# Designing a minibinder against a nuclear transport factor 2 family protein

Our target is a nuclear transport factor 2 family protein from a Deltaproteobacteria bacterium.

Target sequence: MTPHPMLHEADVRAASAAWAEAIQRRDVAAAEQLLGAEYSLMAQGLGEMPRAQWLAGLPNYIVHSYEFTDVRVNIYGETAVVRGRYTQSATAFGVDRSGAMLVTDVWVRRDGRWQVVARHTSPL

Starting binder: NLKDEIAFAINILISAIQSAIRKIKEKKDNGEDAEAEVEETVTLKDDDGDTIATVTAKVTLKN

A model of the two together, with the target as the first chain:
């Protein structure tokens, strides 16, 4: 077993940033590369949104601007937990989705790359 | 696929309705005038940006 690379946190931060940018671009192909097969979104009051549903709606989720602050990363071997505050100006399917939320993301490293497998959001 | 897209849109619609109802309850709890109904709409568009469907929900609040 190789030692944990010193750059796992840096790699996860880069993957997280790339994912936020793919969402803003509504780049489905880029997002697919970052999503693990078991990915789901859970948000207050919505239950669980599976990967296929999340991807299908991405073209209609318009992020006009966003900020991800107070980002903390904890590495547990090949698993990482990313927490932070996310604020956006956004419109989804014609509905205002602007606001601030706390975000917890679980990332796993597979085949030499980090994939996100869960996102949980809680509104502020 | 269309089924998954509609499901996402419906989740957004439900979330908007829930948020609006919470705001109405907060107004009533504060003694403020509040709406008697909520109406929200989601719009589905094709790849060209043309509207292919809308879904509207109207909830009437009872005392």
């Amino acid at each position: 077993m190789t030692p944990h690379p010193m750059l796992h946190e840096a790699d996860v931060r880069a993957a997280s940033a790339a994912w936020a940018e793919a969402i803003q671009r509504r780049d489905v192909a880029a997002a697919e590369q970052l999503l693990g097969a078991e990915y789901s979104l859970m948000a207050q009051g919505l239950g669980e949104m599976p990967r296929a549903q999340w991807l299908a709606g991405l073209p209609n989720y318009i992020v006009h601007s966003y900020e991800f602050t107070d980002v903390r990363v904890n590495i547990y071997g090949e698993t990482a937990v990313v927490r932070g505050r996310y604020t956006q100006s956004a419109t989804a399917f014609g509905v205002d989705r602007s606001g601030a939320m706390l975000v917890t993301d679980v990332w796993v490293r597979r085949d030499g790359r980090w994939q996100v497998v869960a996102r949980h959001t809680s509104p502020l | 696929n269309l089924k998954d897209e509609i499901a996402f849109a419906i989740n957004i619609l439900i979330s908007a309705i829930q948020s609006a109802i919470r705001k109405i309850k907060e107004k009533k709890d504060n003694g403020e005038d509040a709406e008697a109904e909520v109406e929200e709409t989601v719009t589905l568009k094709d790849d060209d940006g043309d509207t292919i469907a809308t879904v509207t929900a109207k909830v009437t609040l009872k005392n």

Every structure and binding effect here is a computational prediction, not a measurement.

## 1. N11L and Q18N

We begin on the binder's helix, where N11 rests against the target's L46 and M49 and hydrogen-bonds to Q53, while Q18 grazes target G45. With N11L and Q18N, the variant is predicted to engage the target about as strongly as the starting binder, which remains our working design.

Leucine gives up the hydrogen bond, N18 has no lasting contact, and binder I12 now reaches target L46. The changes may simply cancel.

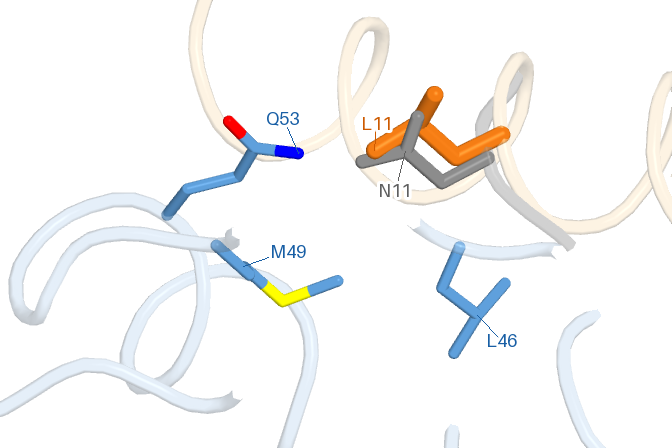
N11L beside target L46, M49 and Q53, with the old side chain gray, the new one orange and target residues blue. In every panel, a dashed line is a polar contact in that particular model; the text follows the consensus of the predictions, so the two can differ.

## 2. E5Y and I12E

Binder E5 hydrogen-bonds to target N60 and leans on F93; I12 nestles among target A92, F93, V95 and R97. The E5Y, I12E variant binds far less tightly in the model.

Y5 keeps both partners, and E12 even forms a salt bridge with R97, though it loses V95. Putting a charge in such greasy surroundings probably costs more than the bridge repays.

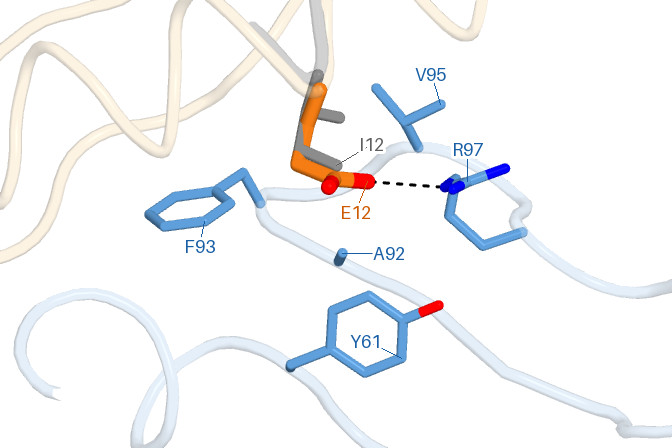
I12E among target Y61, A92, F93, V95 and R97.

## 3. N1V, V42F and K45Y

Binder N1 brushes target A56, while on the binder's strand V42 lies against target F93 and K45 skims N60. It would seem that N1V, V42F and K45Y leave predicted affinity far lower.

The model cannot place this variant reliably. Perhaps the rings crowd the strand where binder T43 makes a backbone hydrogen bond with target F93.

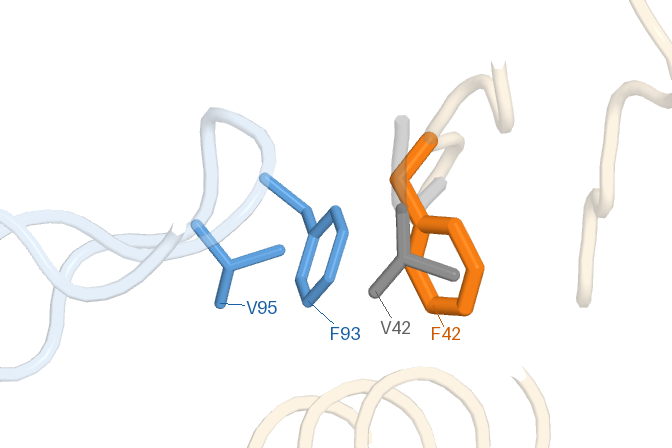
V42F near target F93 and V95.

## 4. N1A, F8I and A16L

Binder F8 sits among target M49, Q53, W54, G57, Y61 and F93, while N1 and A16 lightly touch target A56 and V95, respectively. With N1A, F8I and A16L, modelled engagement is far weaker.

No dependable binding arrangement emerges. Isoleucine is hydrophobic, but probably cannot fill the space a flat ring occupies.

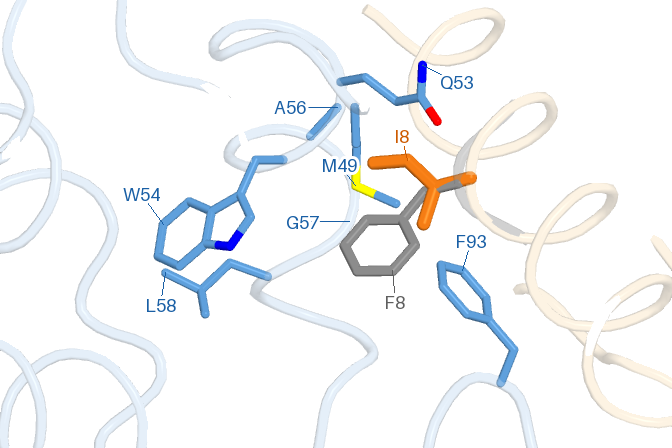
F8I, laid onto the earlier design's pose, near target M49, Q53, W54, G57 and F93.

## 5. D4N, A16G and Q18H

Binder D4 lies against target A52 and Q53; A16 and Q18 are peripheral, near target V95 and G45. The D4N, A16G, Q18H variant is expected to bind less tightly than the working design.

N4 keeps the same neighbors, H18 finds target Q44, and G16 loses touch. The contacts explain little, though glycine may loosen the helix.

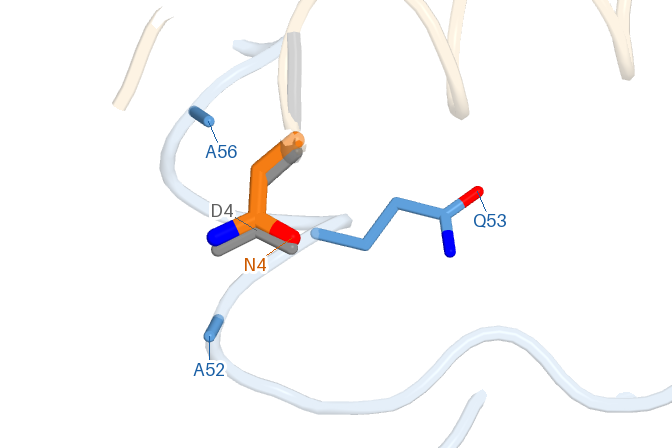
D4N beside target A52, Q53 and A56.

## 6. F8L and A16G

Now F8L replaces the ring lying by target W54 and Y61, and A16G removes the methyl near target V95. Together they appear to leave computed affinity far lower.

The binder's placement becomes uncertain. An underfilled pocket and a more flexible helix could both contribute.

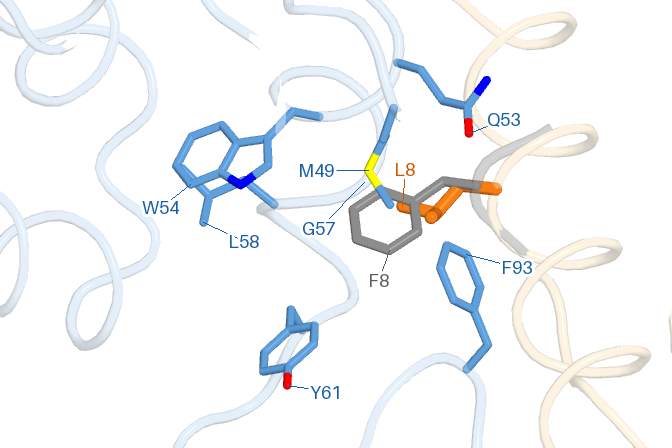
F8L among target M49, Q53, W54, G57, Y61 and F93.

## 7. N1V, F8D and S15D

Binder S15 touches target L46 and hydrogen-bonds to R97. We combine S15D with N1V, near target A56, and F8D, in the aromatic pocket. This variant is predicted to engage far less strongly.

There is no trustworthy complex to inspect, but burying a carboxylate at position 8 is the likeliest problem.

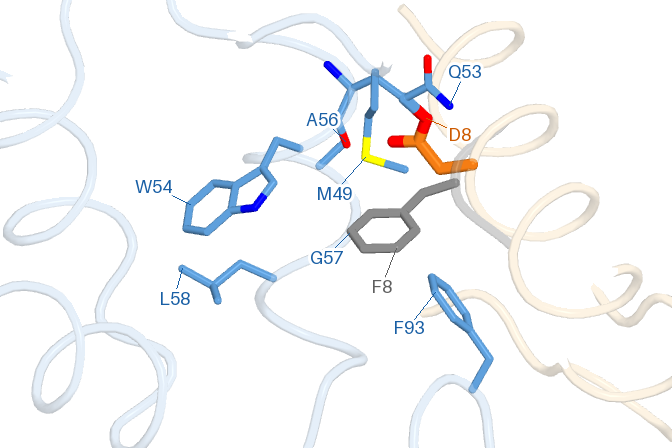
F8D near target M49, Q53, W54, G57 and F93.

## 8. F8W and N11S

F8W enlarges the ring in that pocket, and N11S shortens the side chain bonded to target Q53. In the model, the variant binds less tightly.

W8 keeps phenylalanine's packing partners and adds target L58, but S11 loses the hydrogen bond and makes only glancing contact. Either the larger ring fits awkwardly or serine gives up too much; we cannot separate them.

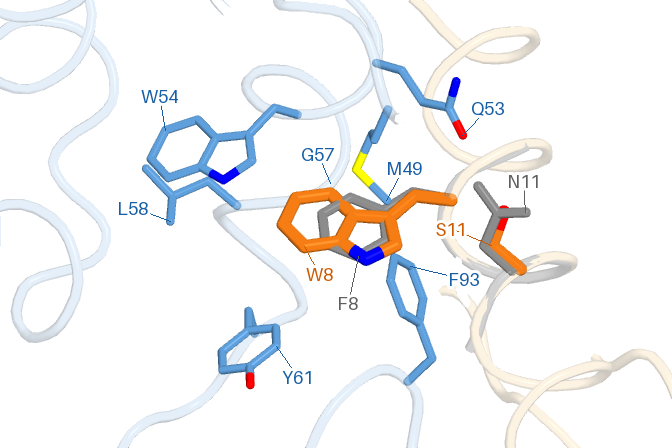
F8W and N11S, with target M49, Q53, W54, G57, L58, Y61 and F93.

## 9. I12F and A16I

Binder I12 and A16 both face target V95, with I12 also meeting A92, F93 and R97. I12F and A16I seem to leave predicted affinity far lower.

F12 keeps those neighbors and I16 presses on V95, but farther along the helix, binder D4 loses target Q53, and E5 loses N60 and F93. The added bulk may lever the helix away.

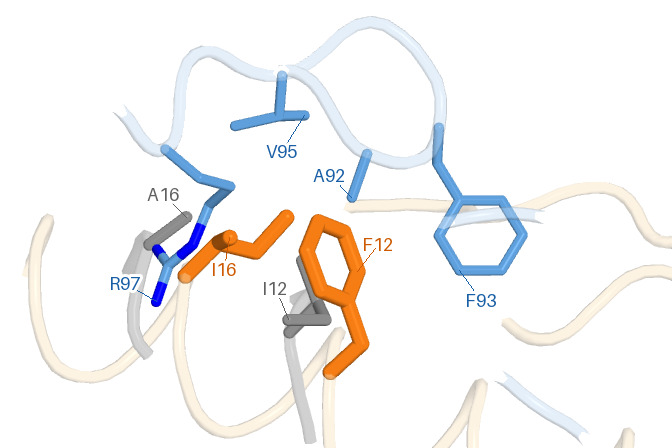
I12F and A16I against target A92, F93, V95 and R97.

## 10. A7Y, F8T and S15W

Binder A7 rests on target Q53, F8 occupies its pocket, and S15 bonds to target R97. With A7Y, F8T and S15W, computed engagement is weaker.

Y7 stays on Q53, and W15 spreads across target A43, G45, L46 and R97, bonding to the Q44 backbone. But T8 falls short of target W54 and Y61, and the extra surface apparently cannot compensate.

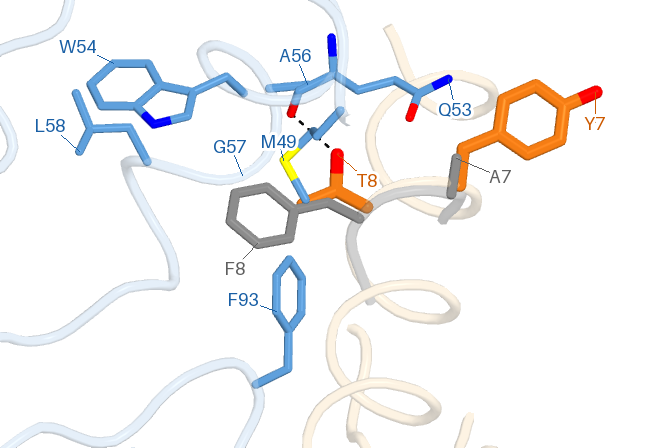
F8T and A7Y near target M49, Q53, W54, G57 and F93.

## 11. E5A, N11L and A36E

Recall that binder E5 bonds to target N60, and N11 to target Q53; A36 sits in a loop with no lasting target contact. The E5A, N11L, A36E variant is predicted to bind more tightly. We carry all three mutations into a new working design.

A5 settles against target A56, L11 lightly touches L46 and M49, and E36 stays clear. Binder K45 gains a backbone hydrogen bond to target N60, while F8 loses one to Q53. Helix-friendly alanine may let the strand approach N60. Since N11L brought no gain alongside Q18N, E5A is a plausible contributor, but nothing isolates it.

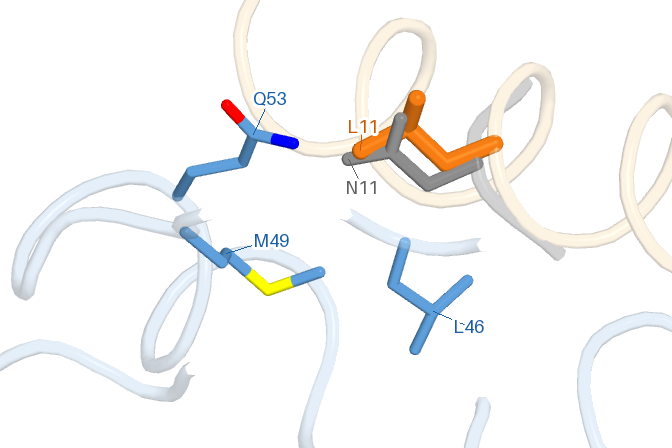
N11L beside target L46, M49 and Q53.

## 12. D4S, A9K and V42A

Binder A9 and V42 both contact target F93, and D4 meets target A52 and Q53. It would seem that D4S, A9K and V42A leave modelled affinity far below the new working design's.

The complex is now poorly defined. Lysine may crowd F93 just as the shortened strand residue withdraws support.

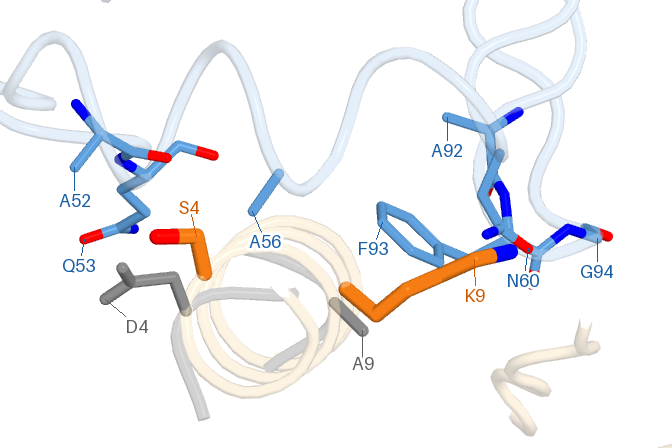
A9K and D4S, laid onto the earlier design's pose, near target A52, Q53, N60 and F93.

## 13. A5L, F8L and Q18H

Binder A5 touches target A56, F8 reaches W54 and Y61, and Q18 grazes G45. With A5L, F8L and Q18H, we predict far weaker engagement.

As with the earlier leucine at position 8, no reliable placement appears, suggesting that the missing ring matters.

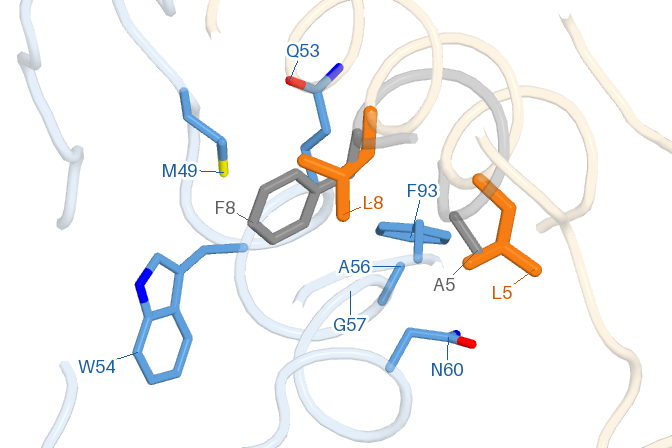
F8L and A5L near target Q53, W54, A56, G57, N60 and F93.

## 14. D4S, F8D and I12V

Binder F8 and I12 share target F93, with I12 also on L46, while D4 lies by A52. The D4S, F8D, I12V variant is computed to bind far less tightly.

Its position is unresolved. A buried charge beside a shortened hydrophobic neighbor probably undermines the core.

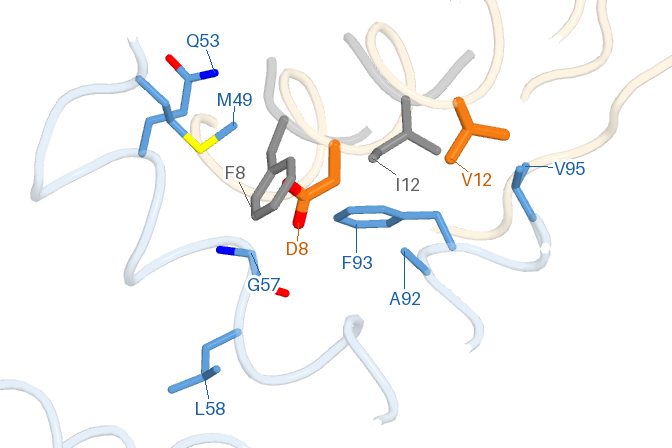
F8D and I12V, laid onto the earlier design's pose, near target M49, Q53, A92, F93 and V95.

## 15. A5V, F8M and K45E

Binder A5 rests on target A56, F8 fills the pocket, and K45 makes its backbone bond to target N60. A5V, F8M and K45E appear to leave predicted affinity lower.

V5 adds target F93, but M8 loses Q53, W54 and Y61, and E45 only skims N60. Those losses likely outweigh the gain.

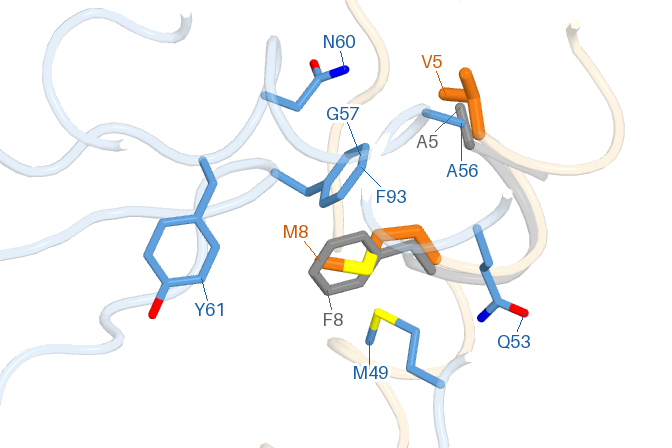
F8M and A5V among target M49, Q53, A56, G57, Y61 and F93.

## 16. F8M and I12A

F8M and I12A change both large helix residues that meet target F93. The variant engages far less strongly in the model.

Methionine still allowed a defined complex in the previous variant, but here none emerges. Trimming I12 as well may remove too much hydrophobic contact.

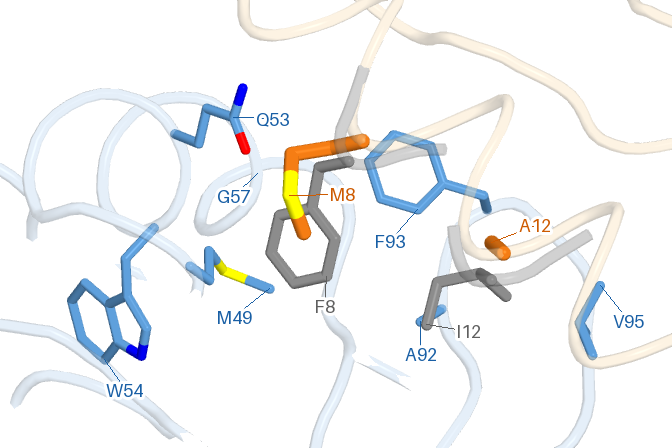
F8M and I12A near target M49, W54, A92, F93 and V95.

## 17. I14R and S15D

Binder I14 has no persistent target contact, and S15 hydrogen-bonds to target R97. The I14R, S15D variant is expected to bind more tightly, so both mutations join the working design.

D15 lies against target G45 and forms a salt bridge with R97, while R14 brushes G45 and L46. Unlike I12E, this probably pairs the charge without disturbing the hydrophobic core, though R14 may share the credit. The same aspartate appeared in variant 7, where F8D could have masked any benefit.

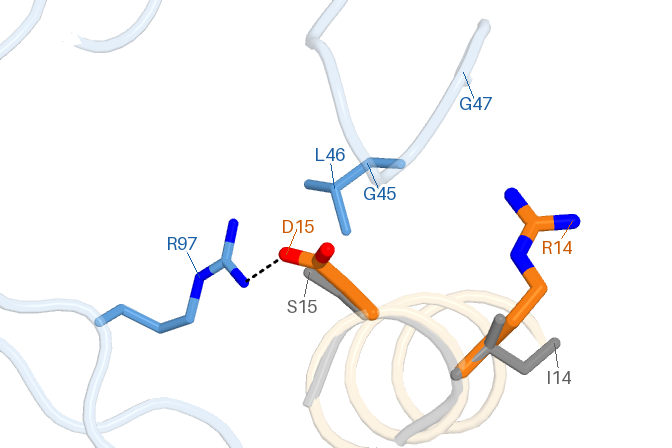
S15D and I14R beside target G45, L46, G47 and R97.

## 18. I24V, E37S and E40V

Binder I24, on the helix, and E37 and E40, on the strand, make no sustained target contact. It would seem that I24V, E37S and E40V leave computed affinity lower.

Only V40 reaches the target, faintly, at F93 and V95. The contacts do not explain the loss.

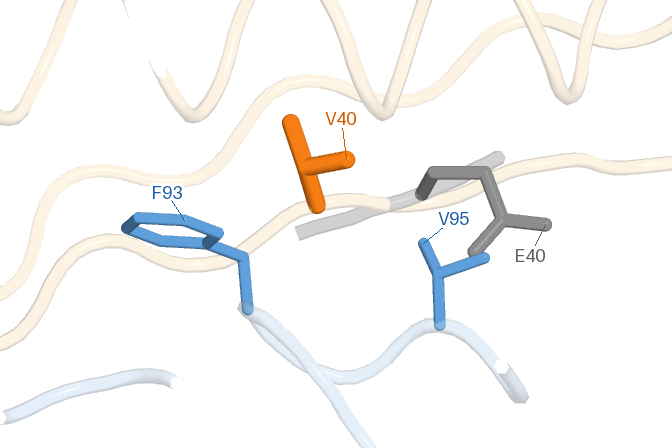
E40V near target F93 and V95, with the old binder laid onto the new pose.

## What this target wants

Our best design is variant 17, carrying E5A, N11L, I14R, S15D and A36E. It has a confidently modelled interface and is predicted to bind far better than the starting binder.

Final binder: NLKDAIAFAILILRDAIQSAIRKIKEKKDNGEDAEEEVEETVTLKDDDGDTIATVTAKVTLKN

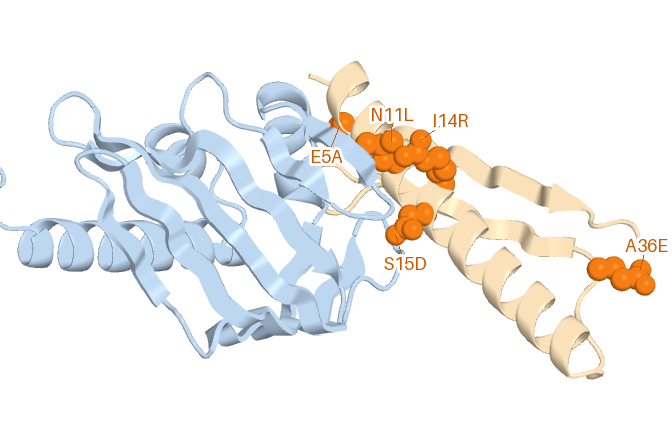
The whole final complex, target pale blue and binder pale orange, with side chains that differ from the start as orange spheres.

The predictions favor a hydrophobic core on the binder's helix: phenylalanine at 8, reaching target W54, Y61 and F93, and isoleucine at 12, against L46, F93 and V95. Every variant replacing either fares worse, although each also carries other mutations.

Around that core, they favor alanine at binder positions 5 and 9, leucine at 11 by target L46, and aspartate at 15 facing target R97, accompanied by arginine at 14. On the binder's strand, keep V42 and L44 against target F93, along with the backbone bonds from T43 to F93 and K45 to N60.

Avoid charges or smaller side chains at 8 and 12, added bulk at 12 and 16 together, and glycine in the helix. Here, a new contact helps little if the core appears to pay for it.